Swaps in an antibody Fv against a rhodanese domain-containing protein

Our target was a rhodanese domain-containing protein from Pseudomonadota, with this sequence: MTQNQDPAVHEISVDEFDEFIENHETLVILDVREPAEHAAAHIPRSVNVPLDLLAAAATAGTPTTNPALAGAREKTIVIYCADGSTSRKAVALLQARGFERVYCLAGGLAHWRAAGQAVIAEDA

Here is the starting antibody Fv, with VH and VL each numbered sequentially: VH: QVQLVESGGGVVQPGRSLRLSCAASGFTLSSQLTHWVRQAPGKGLEWVAVILGDGDPTYYTDSVKGRFTISRDNSKNTLYLQMNTLRAEDTAVYYCARFPFTESDSSDPEEDVWGKGTTVTVSS VL: DIQMTQSPSSLSASVGDRVTITCRASQSIIFLVNWYQQKPGKAPKLLIYAADFLASGVPSRFSGSGSGTDFTLTISSLQPEDFATYYCQQFEQFPWTFGGGTKVEIK

The predicted pose of the binder on its target:
Amino acid sequence: MTQNQDPAVHEISVDEFDEFIENHETLVILDVREPAEHAAAHIPRSVNVPLDLLAAAATAGTPTTNPALAGAREKTIVIYCADGSTSRKAVALLQARGFERVYCLAGGLAHWRAAGQAVIAEDA
Amino acid sequence: QVQLVESGGGVVQPGRSLRLSCAASGFTLSSQLTHWVRQAPGKGLEWVAVILGDGDPTYYTDSVKGRFTISRDNSKNTLYLQMNTLRAEDTAVYYCARFPFTESDSSDPEEDVWGKGTTVTVSS
Amino acid sequence: DIQMTQSPSSLSASVGDRVTITCRASQSIIFLVNWYQQKPGKAPKLLIYAADFLASGVPSRFSGSGSGTDFTLTISSLQPEDFATYYCQQFEQFPWTFGGGTKVEIK
Repeated sequence: MTQNQDPAVHEISVDEFDEFIENHETLVILDVREPAEHAAAHIPRSVNVPLDLLAAAATAGTPTTNPALAGAREKTIVIYCADGSTSRKAVALLQARGFERVYCLAGGLAHWRAAGQAVIAEDA
Repeated sequence: QVQLVESGGGVVQPGRSLRLSCAASGFTLSSQLTHWVRQAPGKGLEWVAVILGDGDPTYYTDSVKGRFTISRDNSKNTLYLQMNTLRAEDTAVYYCARFPFTESDSSDPEEDVWGKGTTVTVSS
Repeated sequence: DIQMTQSPSSLSASVGDRVTITCRASQSIIFLVNWYQQKPGKAPKLLIYAADFLASGVPSRFSGSGSGTDFTLTISSLQPEDFATYYCQQFEQFPWTFGGGTKVEIK
């Protein structure tokens, strides 16, 4: 069944994400949930950019540019939401804007937690 | 209301230049992804060019690369297509469009917006 | 470059029929495909984005599916206003490309 070319991959498992964390020098982790959800529990190192703000945050050279996305077209970006349903929209949004190594976490934060992986919270 | 209006089309001889304009109202071009799509008489749609943002790259279909330049003037909320060295195969209706934004909290959310088109005819 | 091969190029159908239009990508893509409807003399209109997300205001009889190389637009019960030309468009990589279109005509 092996081919000369692998298919495109935009959705990754928790195990694959762990490999990305260990192996990528310039990994960006995006949480596209609302700020209150991020504050309550999020994946370590993740940057919160709510989905409705992502287009502006990804546009270079403006006051709304997010520093984590500035110059990030060469970086590997992994996006998650609560259950994986909306992070596909974020992949499509960034891909259309020239971010070519963009992935979403299958099953979102729910699968991350079910796999026994750590989350952190902001203090009250 | 949200609108895109193209202008600048006309009849020109091969080898000449035209500049198309696309004036946006009801939304800010700099916060959105906008592109040009053309349609030759009796033919299908062909993607032409996109500009991603201030300081971000531009991309073109192969047949126009090196001849066409997409640009944006944020102070006028206007997208441009400079078309140099025009050829007969560039004859088409040229549409300006907002590429779909996959998230929304507004009354005109992530729907694309298309102009009515402006006609370019390249003939001797 | 990724080529999008759309089939059929045209079809005839009656009101109430189930209609299926397919698009095949020349390279594997996962879900970065949009579907557009265009009526004569009009600009295109988005129906489906990113393979299966229904655009705002589009009737639920429209649906999209597929992954990899094969993508499908389905109209579950064709209505008189659905007679139009339909296009797929990939945005996995630049240059973006449209399929050749499928004209849906009344029988």

Every structure and every change in binding came from prediction, not from measurement.

The first candidate combined VH Q32E with VL A50L and VL F53Y. Modeling suggested that, upon these swaps, the binder lost affinity for the target. They added a negative charge to CDR-H1, and bulk and a hydroxyl to CDR-L2. Neither this candidate nor the starting design could be placed reliably on the target, so no contact explained the loss. The starting design remained the parent, the best design so far.

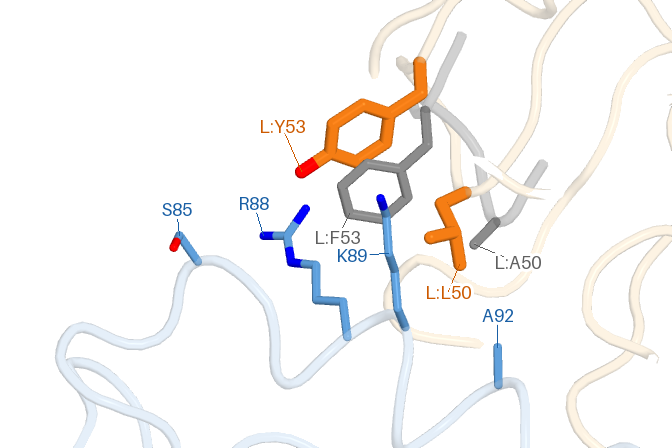
VL A50L and VL F53Y near target S85, R88, K89 and A92, with old side chains in gray, new ones in orange and target residues in blue. In every panel, a dashed line is a polar contact in that particular model; the text follows the consensus of the predictions, so the two can differ.

Next came VH D105G, VL F31L and VL Y49F. For predicted binding, this combination was harmful. It removed a charge from CDR-H3, a ring from CDR-L1 and a hydroxyl from the framework. The binding geometry was again uncertain, which left the cause open, and the parent was kept.

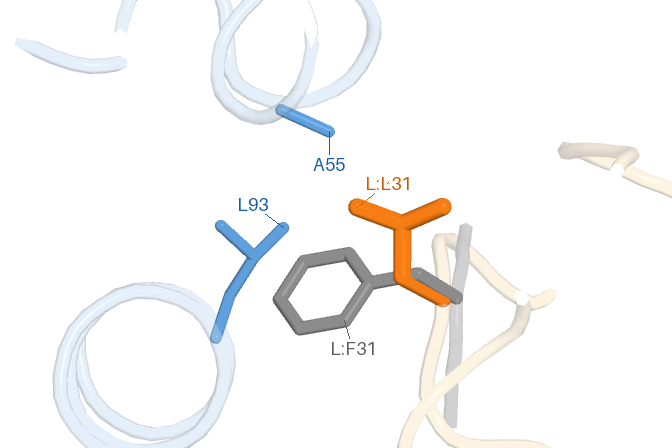
VL F31L with target A55 and L93, the two designs overlaid.

The third candidate carried VH L52G alone. In terms of computed binding, it was a step backward from the parent. Glycine removes a hydrophobic side chain and loosens the backbone, but without a dependable pose we could not tell whether either mattered. The leucine stayed.

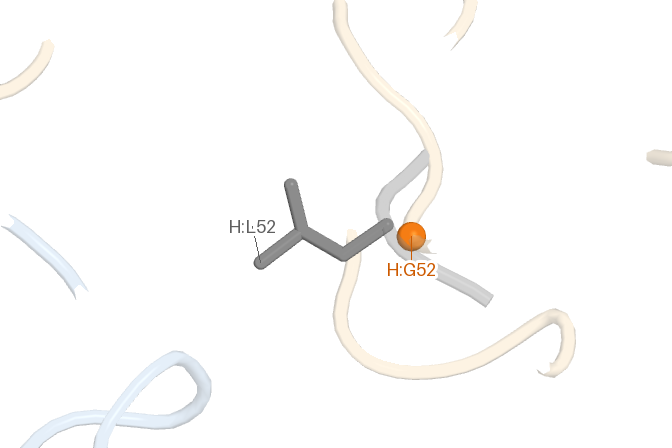
VL and VH overlaid between designs at VH L52G, with no target residue near enough to draw.

Then we had VH S31N, VH T34I and VL I30F. Predicted binding after these swaps was stronger, and the Fv now took up a well-defined position. The new ring of VL F30 lay against H10 and E11, in a loop near the target's N-terminus. VH N31 only grazed target T59, T62 and R97, and VH I34 made no lasting contact. A broad aromatic face suits packing against histidine, so the ring was a plausible contributor, although the three swaps were never separated. All three went into the new parent.

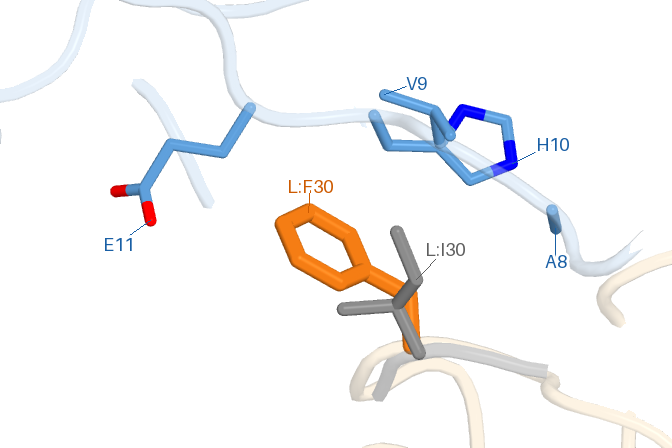
VL I30F beside target A8, V9, H10 and E11.

The fifth candidate brought in VH L33T, VL F30V and VL F53N. Its predicted affinity went down sharply. In the parent, VH L33 rested on target A96 and R97, VL F30 on target H10 and E11, and VL F53 on target K89. Each replacement was smaller, two were polar, and the complex lost its clear pose. Arginine and lysine have long hydrocarbon stems that nonpolar side chains can cover, so the likely cost was lost packing, wherever among the three it fell. We kept the parent.

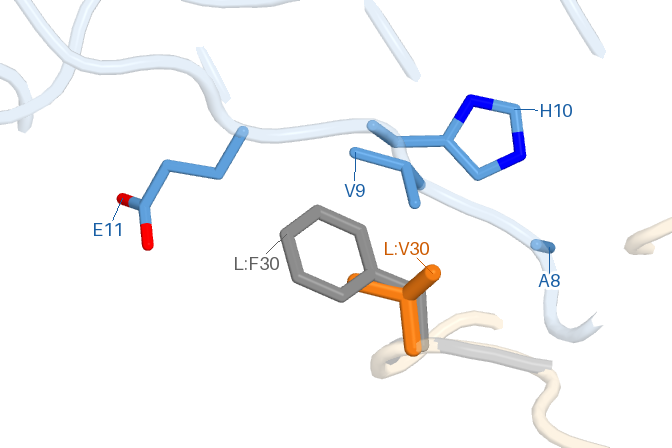
VL F30V with target A8, V9, H10 and E11, the two designs overlaid.

For the candidate with VH N31Q, VH G53Y and VL A50D, modeled affinity relative to the parent fell steeply. All three original residues had made only glancing contact: VH N31 with target T59, T62 and R97, VH G53 with target T59, and VL A50 with target R88 and A92. Afterward, no reliable placement emerged. Light contact need not mean spare room, and the larger side chains may have crowded the interface. None was carried forward.

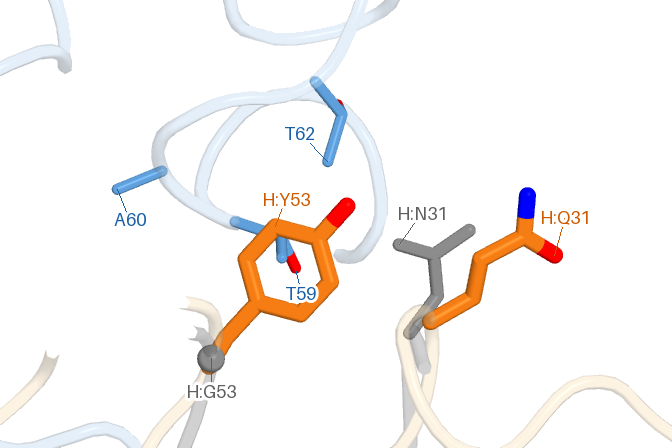
VH G53Y and VH N31Q near target T59, A60 and T62, the two designs overlaid.

The seventh candidate had VH P57R, VH S106D and VL F53M. Modeling suggested that, with these swaps, the binder lost much of its affinity. VH P57 had leaned on target R73 and VL F53 on target K89, while VH S106 had no consistent partner. The candidate's own contacts could not be trusted. An arginine beside target R73 might have been repelled, and methionine lacked the flat face that had met the lysine, but neither idea was tested alone. The parent stood.

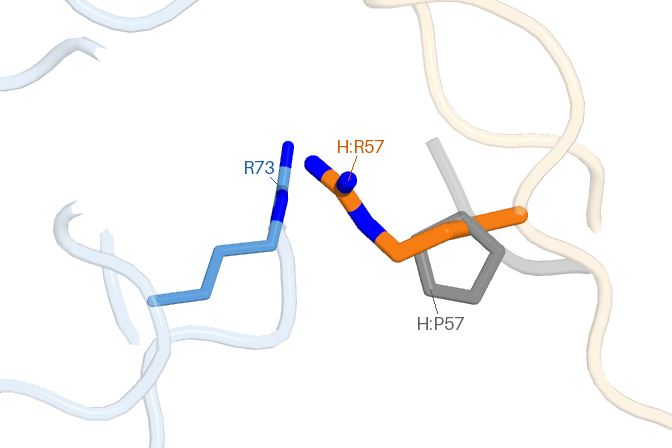
VH P57R beside target R73, the two designs overlaid.

Next was VL F91V on its own. For predicted binding, it was very harmful. This CDR-L3 phenylalanine had sat on target A92 and A96, one helical turn apart, and with valine the pose became uncertain. Alanines barely project from a helix, so the binder has to supply the reach, and valine was probably too short. Here the loss belonged to a single position, and the phenylalanine stayed.

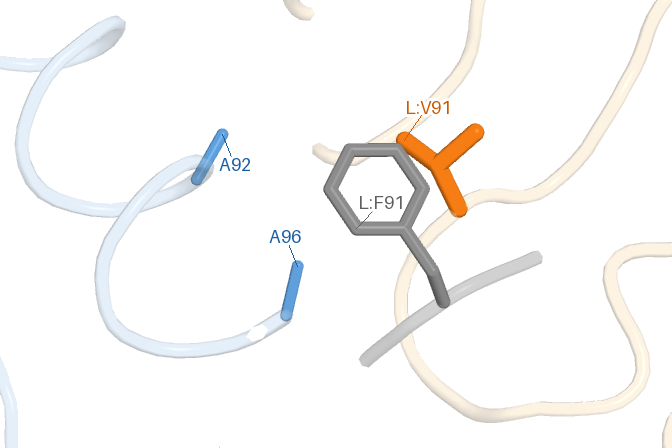
VL F91V facing target A92 and A96.

In the same loop came VL F94Y. In terms of computed binding, it was neither a clear gain nor a clear loss. The phenylalanine had brushed target A96 and G98, and the tyrosine made a hydrogen bond to the backbone of target A96. Polar groups must give up water to pair with each other, which may be why the new bond brought no evident benefit. The parent was unchanged.

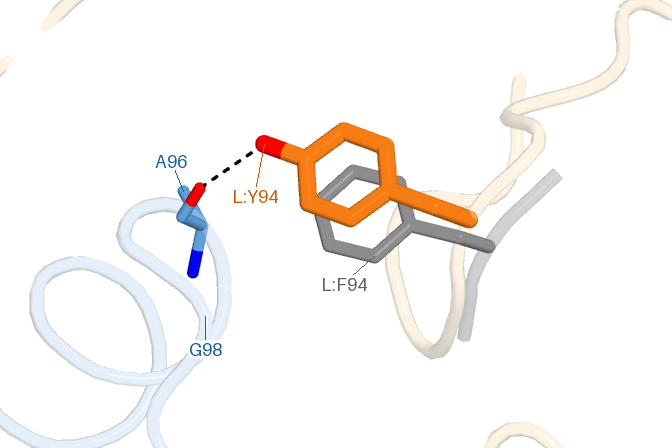
VL F94Y near target A96 and G98.

The tenth candidate combined VH D56S, VL F91L and VL E92L. Predicted binding after these swaps was far weaker. In the parent, VH D56 formed a salt bridge with target R73, and VL F91 covered target A92 and A96. VL E92 hydrogen-bonded to target H10 and, through a backbone contact, to target Q95. With both carboxylates and the ring gone, the Fv found no convincing position. Any of those losses could have mattered, and the swaps were dropped.

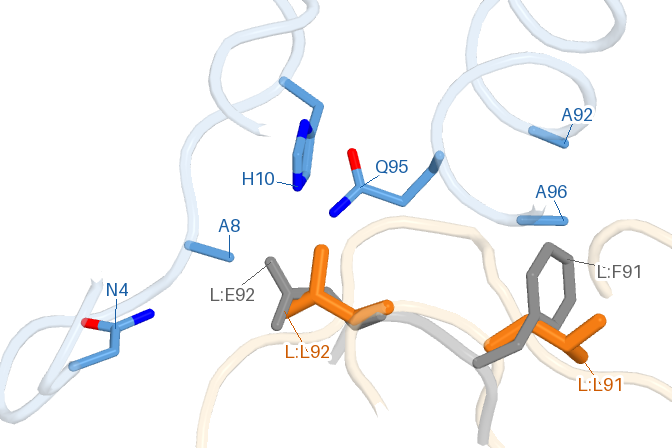
VL E92L and VL F91L near target H10, A92, Q95 and A96, the two designs overlaid.

Then came VH L33I, VH D56E and VH F101L. Predicted affinity for this candidate went up a great deal, and the Fv shifted on the target. Where VH F101 had packed against target K89 and L93, VH L101 lay on target A92 and L93 and made a backbone hydrogen bond to target R97. VH I33 kept the contact with target R97 but not A96. VH E56 had no steady partner, so the salt bridge to target R73 proved dispensable in this pose.

Unchanged residues found new partners too. VH L52 moved from target R97 to R73, VH T102 took over from VH F99 on target A96, and VH E103 gained a backbone hydrogen bond to target R97. The gain may have come from CDR-H3 seating better along the helix, though no single swap could claim it. This candidate became the parent.

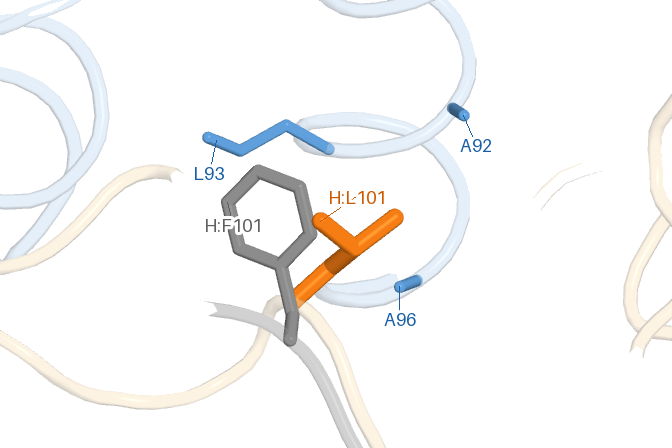
VH F101L with target A92, L93 and A96, the two designs overlaid.

For the candidate with VH L52F, VH P100I and VH L101E, expected affinity relative to the parent fell a long way. VH F52 left target R73 for R97 and G98, and VH I100 pressed on target A96, which the proline had only skimmed. VL Y49 picked up target A92. VH E101 made a salt bridge with target R97 in place of the leucine's packing and backbone hydrogen bond. Meanwhile, VH T102 lost target A96, VH E103 lost its bond to target R97, and VH S104 lost its packing against target T59. The new contacts apparently could not make up for the disturbed fit of CDR-H3, and we kept the parent.

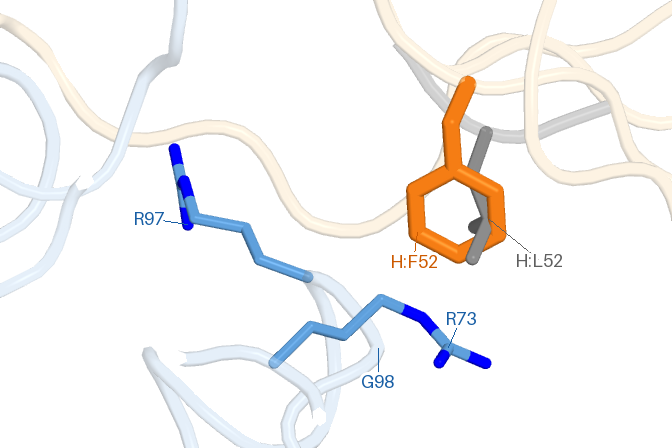
VH L52F among target R73, R97 and G98.

The thirteenth candidate carried only VL F31I. Modeling suggested that, upon this swap, the binder gained affinity. Both side chains packed against target R88, so the contacts alone did not explain the gain. Perhaps the more compact, branched isoleucine fitted more comfortably beside the arginine. The swap joined the parent.

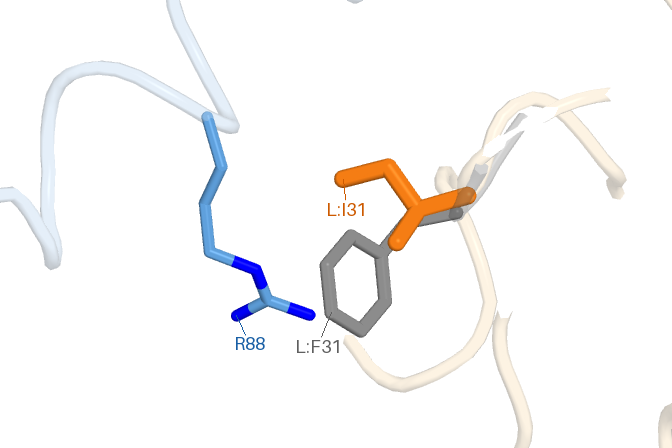
VL F31I against target R88.

Next we had VH D108R, VL I31S and VL F91V. For predicted binding, the combination was severely harmful. VH D108 had formed a salt bridge with target K89, and arginine reversed its charge. Serine removed the nonpolar bulk that had met target R88, and valine replaced the ring over target A92 and A96, a swap already costly by itself in an earlier parent. No trustworthy pose remained, and the parent was retained.

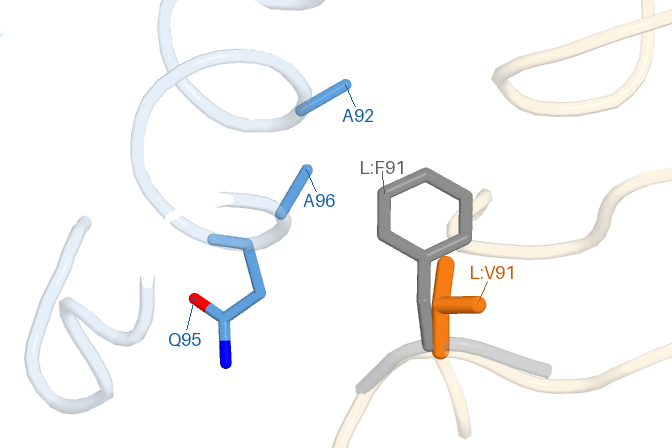
VL F91V with target A92, Q95 and A96, the two designs overlaid.

Another candidate combined VH S107W, VL D52Y and VL F91L. In terms of computed binding, it was a long step backward from the parent. VH S107 had lightly touched target L51, D52, A55, K89 and L93, so tryptophan may have been too large for that space. VL D52 had made no persistent contact, and the leucine again removed the ring from target A92 and A96. The candidate could not be placed with confidence, and its swaps were set aside.

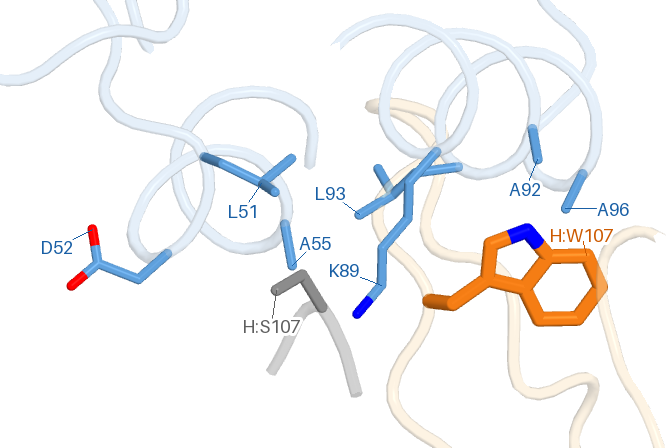
VH S107W among target L51, D52, A55, K89 and L93, the two designs overlaid.

The best design overall was therefore the thirteenth candidate, predicted to bind far better than the start and with a well-defined interface. It carried S31N, L33I, T34I, D56E and F101L in VH, and I30F and F31I in VL.

Here is its sequence: VH: QVQLVESGGGVVQPGRSLRLSCAASGFTLSNQIIHWVRQAPGKGLEWVAVILGDGEPTYYTDSVKGRFTISRDNSKNTLYLQMNTLRAEDTAVYYCARFPLTESDSSDPEEDVWGKGTTVTVSS VL: DIQMTQSPSSLSASVGDRVTITCRASQSIFILVNWYQQKPGKAPKLLIYAADFLASGVPSRFSGSGSGTDFTLTISSLQPEDFATYYCQQFEQFPWTFGGGTKVEIK

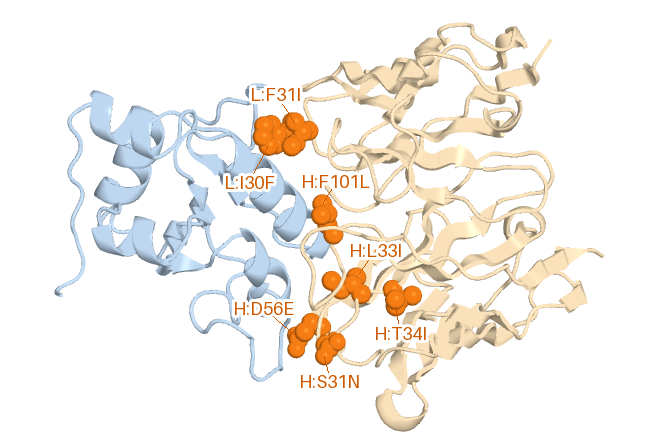
The whole final complex, with the target in pale blue, the binder in pale orange and the side chains that differ from the start as orange spheres.

So what did this target want from a binder? The predictions favored nonpolar cover for its helix from R88 to R97. That meant a ring at VL 91 over target A92 and A96, and isoleucine rather than phenylalanine at VL 31 against target R88, the two preferences shown by single swaps at a defined interface. The favored design also had leucine at VH 101 on target A92 and L93, isoleucine at VH 33 on target R97, and a ring at VL 30 on target H10 and E11. VL L32, VL Y49, VL F53, VL W96 and VH T102 extended the cover, while VH L52 met target R73 and VH N31 met target T59.

Around that packing, the predictions favored keeping acids at VH 108 and VL 92, opposite target K89 and H10, along with the backbone hydrogen bonds between CDR-H3 and target R97, A56 and T59. They argued against shrinking VL F91. Less certainly, because the swaps came in groups, they argued against small or polar residues at the packing positions, a charge at VH 101, arginine facing target R73 or K89, and bulky rings at VH 53 or VH 107. In these predictions, a new hydrogen bond or salt bridge was no guarantee of a better binder.